The target was a DNA-binding response regulator from Streptomyces: MTYRTTDNQRTGPQEDFSSIPAAPPTPGDLHAIPSLTPREREVLTLLGYAADNREISRRLGIAERTVKAHLTNLMTKIKVSSRTEAALYAYAHHGSLTDRP

The starting binder was a nanobody, numbered sequentially along its chain: QVQLQESGGGLVQAGGSLRLSCAASGQISGINFMGWFRQAPGKEREFVALINLRRGIPYYADSVQGRFTISRDNAETTVYLQMNSLKPEDTAVYYCAAFVSDDDDPADEDLYWGQGTQVTVSS

Folding the sequences together gives this model.
């Protein structure tokens, strides 16, 4: 088990964290971030700001079909199966994306 | 297509609480995640909280972890954001978002937004 995601979360009746199973980790492979091309990193970073493909296309000056190609490639690299999982990855790891040269 | 209707914003003193609601209507069967983003003037829109509607698993930005709680109703059509221990830096327009699966291309999923609701936290 590589990390815990429930240490700071409480719901319902008061519970001792030591008695609750750890929540599953967010999807995706954090070790894959260095393998992203600069464009893939830019696309993934904009997903962290909740940009749709049209907005990403405008902001990067590339066609929407090119945005989709970058999304498909980065999803393979970070091991997620959908744009929604890629977006969750970007939200959960935003600091690592923006801090990585 | 999906329509999102937000409510619950307002003005509150630091340390106070607010509860935001977002009701989804329309073609809601394809919604995988719902949640909240926020945008302060001159800043990029930022992730706040997201919940997997089917599994009920919540995710939070580090800046709100332990203070905010996202939840859903039993019908999986409304999500709530309970915001406790509010700080002036939480001041923003809060947007409900819904992520909808695309049957043809998982890289081209639809994202829907509510109109936004202002949250202002005075010091």
């Amino acid at each position: 088990m590589t990390y815990r995601t429930t240490d700071n979360q409480r719901t319902g009746p008061q519970e001792d964290f030591s008695s609750i199973p750890a929540a599953p980790p967010t999807p995706g492979d954090l070790h894959a971030i260095p393998s992203l091309t600069p464009r893939e990193r830019e696309v993934l970073t904009l997903l962290g700001y909740a940009a749709d493909n049209r907005e990403i296309s405008r902001r990067l000056g590339i066609a929407e079909r090119t945005v989709k190609a970058h999304l498909t490639n980065l999803m393979t690299k970070i091991k997620v199966s959908s744009r929604t999982e890629a977006a969750l990855y970007a939200y959960a790891h935003h600091g690592s994306l923006t801090d990585r040269p | 297509q999906v329509q999102l209707q937000e409510s619950g914003g307002g003005l509150v003193q630091a340390g106070g609480s607010l509860r935001l609601s977002c009701a989804a209507s329309g073609q809601i069967s394809g919604i995988n995640f719902m949640g909240w983003f926020r945008q302060a003037p001159g800043k990029e829109r930022e992730f706040v909280a997201l919940i997997n509607l089917r599994r009920g698993i919540p995710y939070y930005a580090d800046s709100v972890q332990g203070r905010f709680t996202i939840s859903r109703d039993n019908a999986e059509t409304t999500v709530y954001l309970q915001m406790n221990s509010l700080k002036p830096e939480d001041t923003a327009v809060y947007y409900c978002a819904a992520f909808v699966s695309d049957d043809d291309d998982p890289a081209d999923e639809d994202l829907y937004w509510g109109q936004g609701t202002q949250v202002t936290v005075s010091s």

Every structure described here, and every gain, loss or tie in binding, was computed rather than measured.

In the first step, following the binder changes Tyr59Trp, Asp105Tyr and Glu109Trp, predicted affinity fell far below that of the starting design, our initial reference. Tyr59 had rested against the target's Thr26 and Leu88, Asp105 had formed a salt bridge with its Lys68, and Glu109 had touched its Arg83 and hydrogen-bonded to its Thr84. The variant could not be placed reliably, so we can only suspect that trading two acids for bulky aromatics was costly.

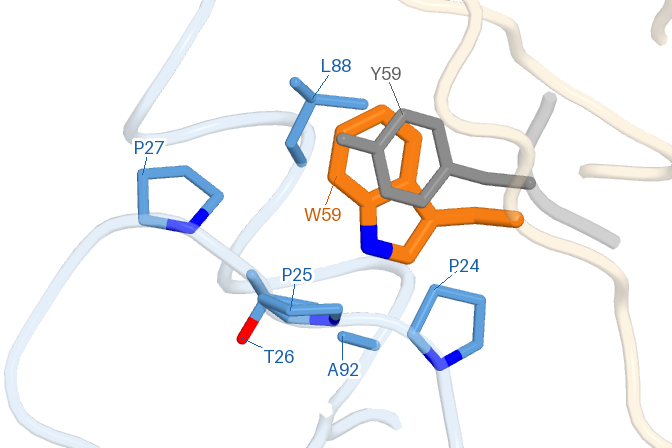
Tyr59Trp is shown near target Thr26 and Leu88, with the old side chain gray, the new one orange and the target's residues blue. Dashes in these pictures mark polar contacts in a single prediction; the description keeps to bonds found in a majority of the models.

Introducing Phe99Tyr and Asp108Glu, both in the CDR3 loop, gave no real shift in predicted binding. Either ring at position 99 lay against the target's Thr84. In a shifted pose, the longer Glu108 still touched the target's Lys68, but lacked the aspartate's salt bridge to it and its hydrogen bond to target Asn53. Those bonds seemed dispensable here, and the reference stayed.

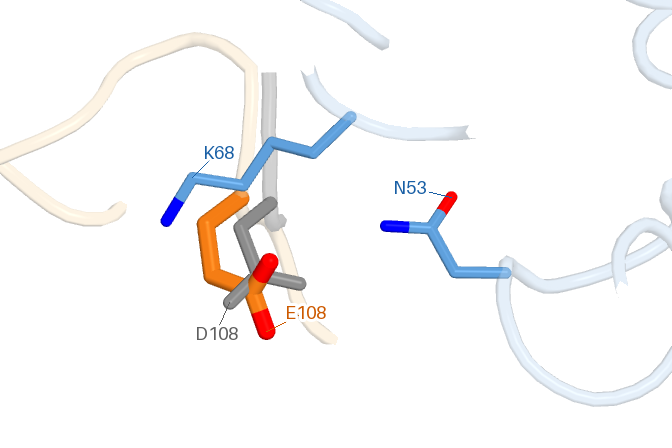
Asp108Glu is shown with target Asn53 and Lys68.

Next came Leu50Ala with Glu109Gln, and the computed verdict was detrimental. Leu50, in CDR2, had nestled against the target's helical residues Leu88 and Tyr91. Alanine offers less nonpolar surface, and glutamine removes a negative charge beside the target's Arg83. Either might have hurt, but no trustworthy pose emerged to show how.

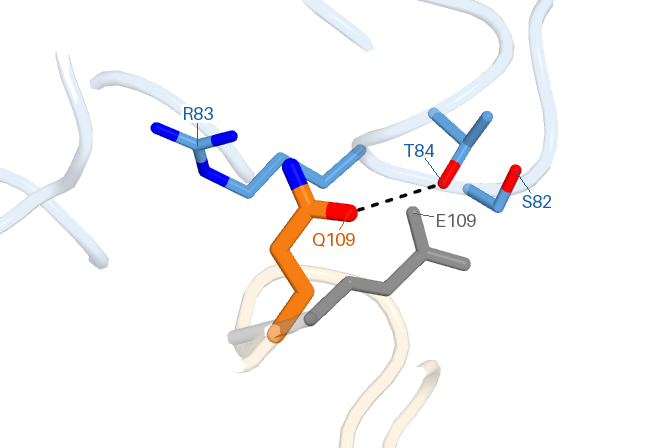
Glu109Gln appears beside target Ser82, Arg83 and Thr84.

The sequence containing Phe33Val, Leu50Lys and Tyr59Glu was predicted to bind far more loosely. All three original side chains had converged on the target's Leu88. The variant's placement was uncertain, but shrinking one ring and bringing in two charges plausibly spoiled a hydrophobic patch.

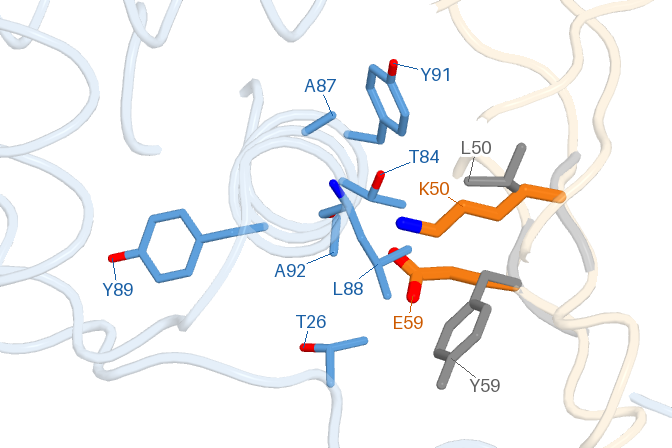
Tyr59Glu and Leu50Lys are laid onto the reference pose, near target Thr26, Leu88 and Tyr91.

Modelled affinity following Leu50Arg and Asp105Asn also dropped steeply, with no dependable pose. A charge again replaced the leucine facing the target's Leu88 and Tyr91, while neutral asparagine could not keep the salt bridge to its Lys68. Every replacement of Leu50 had now accompanied a loss, although none had been tried alone.

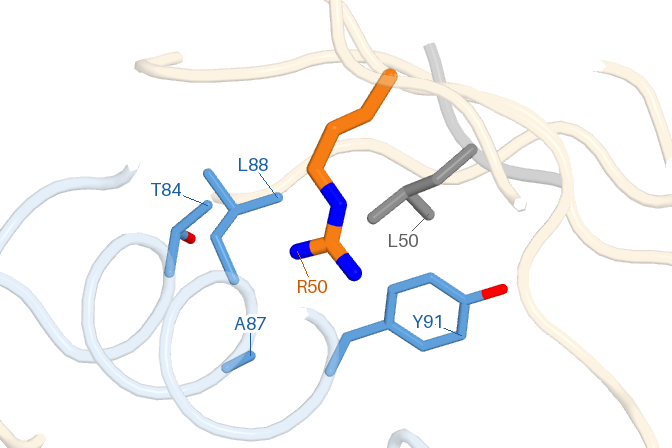
Leu50Arg is drawn with target Thr84, Ala87, Leu88 and Tyr91.

With Asn32Ser and Leu111Gln, what we got was an improvement in predicted binding. Position 32, in CDR1, made no lasting contact in either form. Leu111 had only grazed the target's Ala50, whereas glutamine brushed Ala50, Ala51, Asp52 and Arg83, a partly charged stretch of target that may suit an amide better. The pose moved, bringing binder Tyr59 onto target Pro27 and breaking the salt bridge from binder Arg45 to target Glu55. These light contacts did not clearly explain the gain. Both changes entered the new reference.

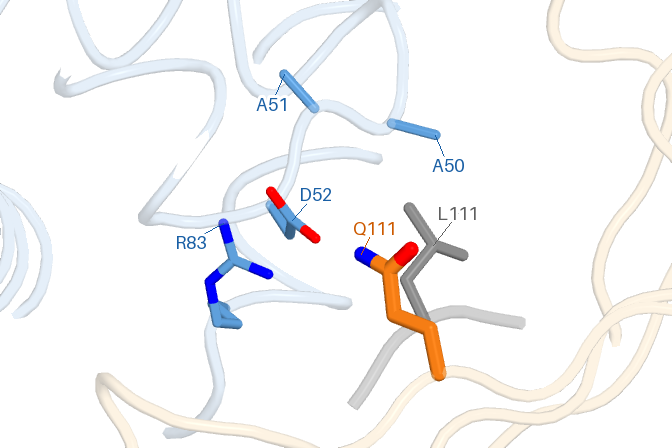
Leu111Gln is shown among target Ala50, Ala51, Asp52 and Arg83.

For Phe33Tyr with Ala107Leu, the computed verdict was beneficial. Tyr33 kept the ring's contacts with target Thr84 and Leu88, though not with Glu85. Ala107 had touched the target's Leu71; leucine instead reached its Lys68 and Met75, kept a backbone hydrogen bond to its Asn53 and added one to its Arg83. The larger aliphatic group probably covered this helical surface better, though the two changes were not separated.

Elsewhere, binder Arg45 and Gln111 gained hydrogen bonds to the target backbone at Tyr49 and Ala50, respectively, while binder Phe47, Tyr59 and Glu109 gave up some contact. This variant became the reference.

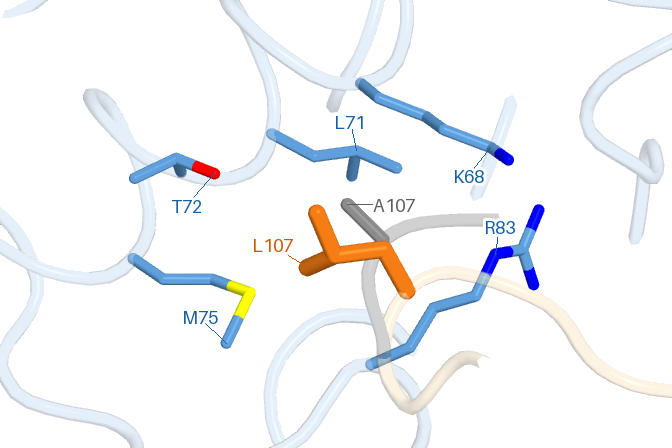
Ala107Leu faces target Lys68, Leu71, Thr72, Met75 and Arg83.

The sequence carrying Gly56Tyr, Asp105Glu and Gln111Met was expected to bind more loosely than that new reference. Position 56 stayed clear of the target. Glu105 lost the salt bridge to target Lys68 despite keeping its charge, although binder Asp108 picked one up. Met111 lay against target Ala50 and Asp52 without glutamine's hydrogen bond, and binder Glu109 exchanged its salt bridge to target Arg83 for contacts with Thr84. The lost polar bonds may have outweighed their replacements.

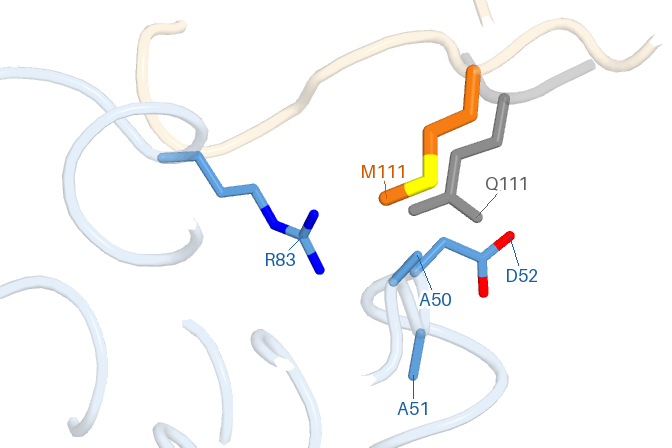
Gln111Met appears with target Ala50, Ala51, Asp52 and Arg83.

Following Arg55Ser and Leu107Phe, predicted affinity decreased. Neither residue at position 55 engaged the target steadily, which pointed toward position 107. There the ring kept target Met75, but touched Thr72 in place of Lys68, and the backbone hydrogen bonds to target Asn53 and Arg83 disappeared.

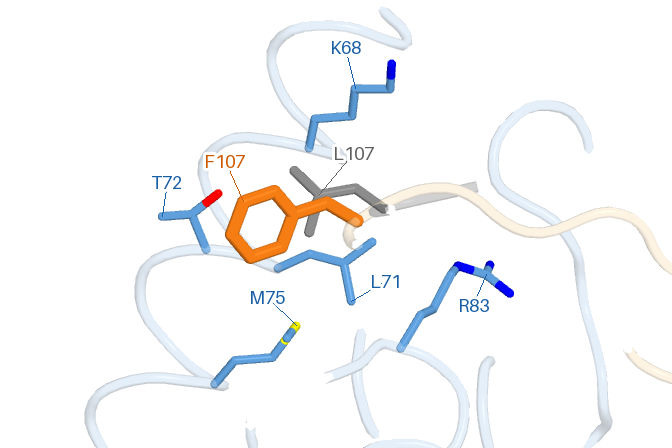
Leu107Phe is drawn against target Lys68, Thr72, Met75 and Arg83.

Pairing Leu107Phe with Ile57Ser instead brought another decline in modelled binding. Ser57 still touched target Pro24, as isoleucine had. Phe107 again settled on target Thr72 and Met75, this time keeping the Asn53 bond, while binder Pro106 took over backbone bonding to target Arg83. Two losses with different partners suggested that a rigid ring fitted this site less well than leucine.

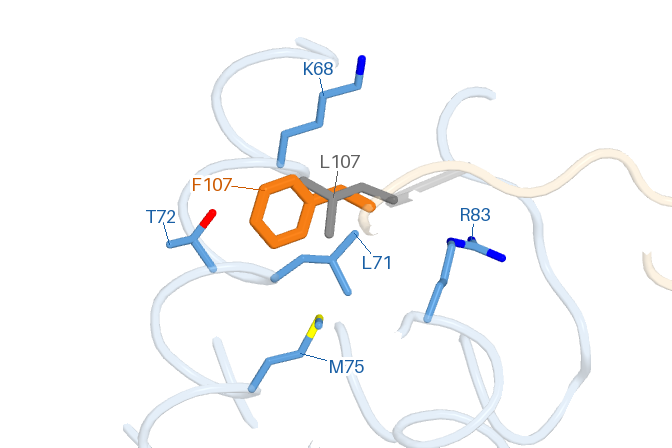
Leu107Phe, from the variant with Ile57Ser, is shown near target Lys68, Thr72 and Met75.

The Tyr33Leu and Leu107Asn variant was assessed next, and the prediction was unfavorable. Leu33 retained the contacts with target Thr84 and Leu88. Asn107 still touched target Lys68 and even hydrogen-bonded to Thr72, but lost Met75 and the backbone bond to Arg83. A new polar bond apparently could not make up for those losses, though removing the ring at 33 may also have mattered.

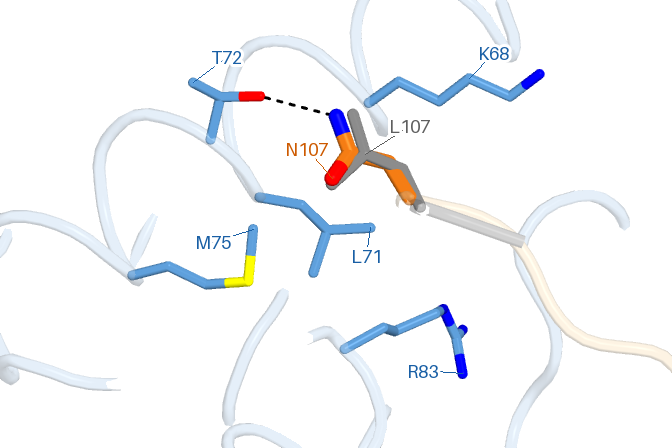
Leu107Asn sits beside target Lys68, Thr72 and Met75.

The sequence with Arg55Tyr, Leu107Asp and Gln111His was predicted to hold the target far more weakly, and it yielded no credible pose. In the reference, Leu107 had lain against target Lys68 and Met75, and Gln111 had bonded to the backbone of target Ala50. Stripping water from a carboxylate is expensive, so aspartate at 107 was a reasonable suspect, even with a lysine nearby.

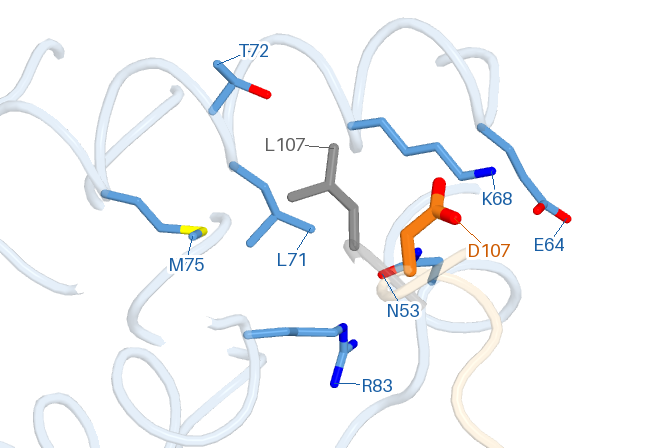
Leu107Asp is laid onto the reference pose, among target Asn53, Lys68, Leu71 and Met75.

Computed affinity after Gly56Asn, Leu107Ala and Gln111Ser went down. Position 56 remained out of contact, Ala107 no longer reached target Lys68 or Met75, and Ser111 lost the bond to target Ala50. As the pose shifted, binder Pro106 and Glu109 gained hydrogen bonds to the target backbone, but Arg45 lost its bond to target Tyr49 and Glu109 its salt bridge to target Arg83. The shorter side chains probably lacked the necessary reach.

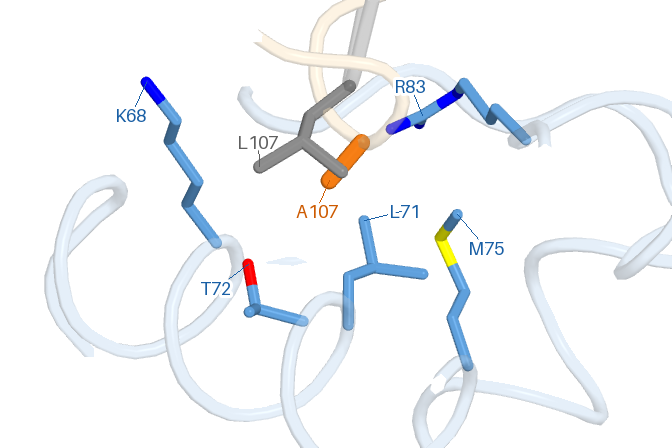
Leu107Ala is shown with target Lys68, Leu71, Met75 and Arg83.

Introducing Arg55Asn and Ile57His left predicted binding about where it was. Position 55 still had no steady partner, and histidine leaned on target Pro24 as isoleucine had. This part of CDR2 seemed tolerant, and the reference was retained.

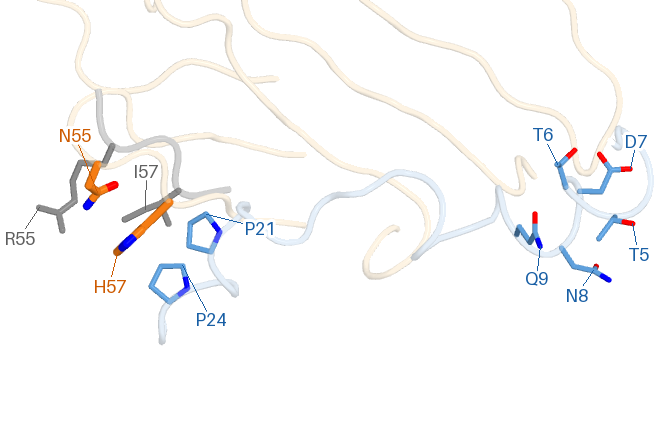
Ile57His and Arg55Asn appear with target Thr5 through Gln9, Pro21 and Pro24.

Ser32Asn with Tyr33Phe restored two starting residues, and the computed verdict was detrimental. Position 32 again made no lasting contact, while Phe33 kept target Thr84 but lost Leu88. At least one of the earlier CDR1 changes therefore seemed useful. Phenylalanine had reached that leucine in earlier designs, however, so the lost contact was only a partial explanation.

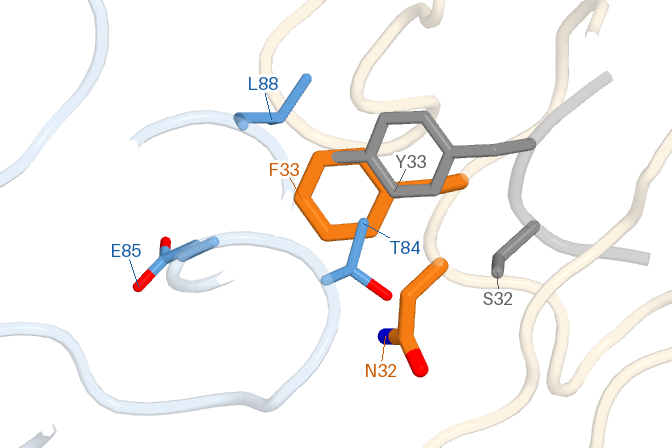
Tyr33Phe and Ser32Asn are drawn with target Thr84, Glu85 and Leu88.

The sequence containing Arg55Lys and Pro58Leu bound with essentially unchanged tightness in the prediction. Lysine, like arginine, found no stable partner, and Leu58 gave up only a glancing contact with target Pro24. Neither change was carried forward.

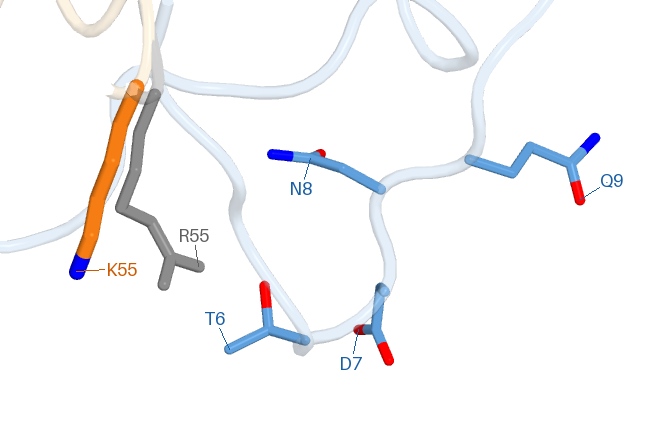
Arg55Lys is shown with target Thr6, Asp7, Asn8 and Gln9.

Following Asp108Glu and Glu109His, predicted affinity was roughly maintained. Where Asp108 had only skimmed the target, Glu108 formed a salt bridge with its Lys68 but also approached its like-charged Glu64. His109 replaced the salt bridge to target Arg83 with hydrogen bonds and packing involving both Arg83 and Thr84. Binder Phe99 and Pro106 gained contacts, while Leu107 lost its backbone bond to target Arg83. The trades appeared to cancel, and the reference stood.

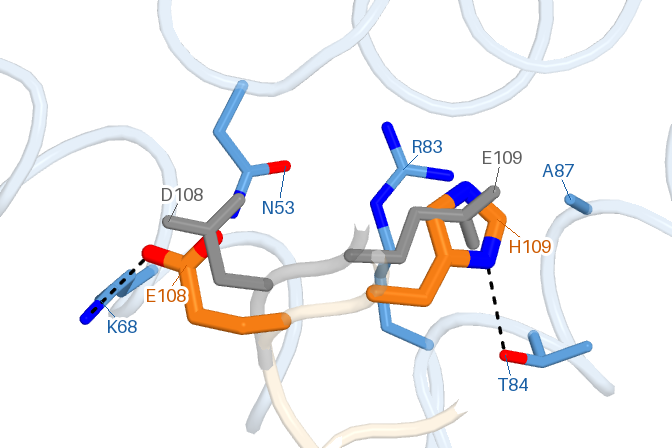
Glu109His and Asp108Glu appear among target Asn53, Lys68, Arg83 and Thr84.

Bringing in Pro58Ala, Ser101Pro and Pro106His gave an improvement in modelled binding. Positions 58 and 101 still only brushed target Pro24 and Thr84, respectively. His106 made a backbone-to-backbone hydrogen bond with target Arg83, which the reference's proline had merely grazed, and binder Asp108 gained a salt bridge to target Lys68. Since proline had made that same backbone bond in other designs, the benefit may have come from altered loop shape more than from histidine itself. All three changes joined the reference.

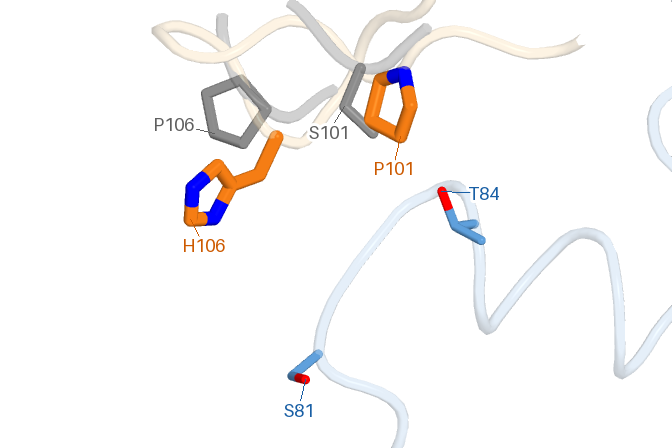
Pro106His and Ser101Pro are shown with target Ser81 and Thr84.

For Ala58Val, Pro101Tyr and Gln111Phe, the computed verdict was strongly detrimental. The pose shifted, with Val58 meeting target Pro21 and Tyr101 finding no steady contact. Phe111 lay against target Ala50 and Asp52 but lacked glutamine's hydrogen bond to the Ala50 backbone, much as methionine had. That loss, and removing a proline that may have shaped CDR3, could both have contributed.

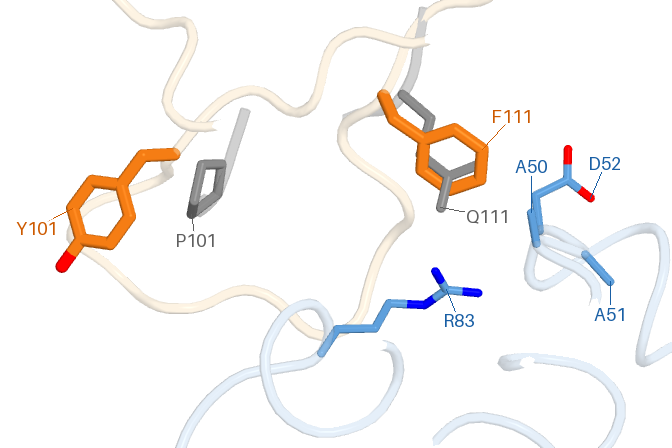
Gln111Phe and Pro101Tyr are drawn with target Ala50, Asp52 and Arg83, with the old binder laid onto the new pose.

The best design overall therefore carried Asn32Ser, Phe33Tyr, Pro58Ala, Ser101Pro, Pro106His, Ala107Leu and Leu111Gln. It was predicted to bind far better than the start, with a confidently modelled interface.

Its sequence was: QVQLQESGGGLVQAGGSLRLSCAASGQISGISYMGWFRQAPGKEREFVALINLRRGIAYYADSVQGRFTISRDNAETTVYLQMNSLKPEDTAVYYCAAFVPDDDDHLDEDQYWGQGTQVTVSS

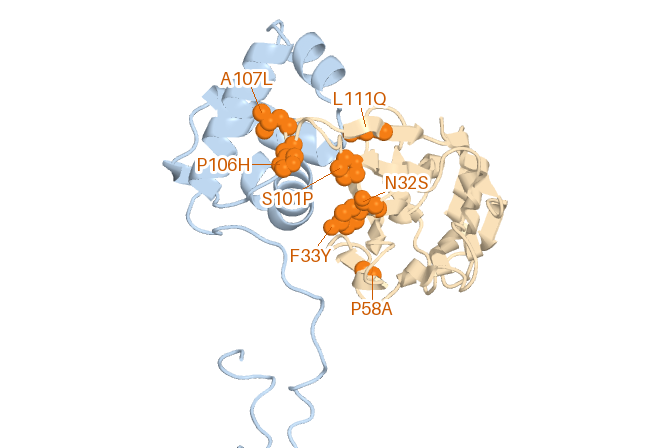
The whole final complex shows the target in pale blue and the binder in pale orange, with side chains that differ from the start as orange spheres.

So what did this target want from a binder? The predictions favored nonpolar cover for its Leu88 and Tyr91, supplied by binder Tyr33, Leu50 and Tyr59 together with framework Phe37 and Phe47. The framework also held the region around target Tyr49 and Ala50 through Glu44, Arg45 and Trp113, with Glu44 pairing with target Arg59, although no framework position was varied.

In CDR3, they favored a medium-sized aliphatic side chain at 107, leucine, against target Lys68 and Met75, and a glutamine at 111 able to hydrogen-bond to the backbone of target Ala50. Aspartates at 105 and 108 paired with target Lys68, while Glu109 and the backbone at 106 engaged target Arg83. Binder positions 55, 57 and 58 appeared more forgiving, as did 108 and 109 when polar contacts were replaced by others.

The things to avoid, in these predictions, were charges on the hydrophobic patch, a small, polar or aromatic residue at 107, replacement of Asp105, and any side chain at 111 that gave up the hydrogen bond. Because the changes always came in groups, each of these preferences remained an inference, best supported where several steps agreed.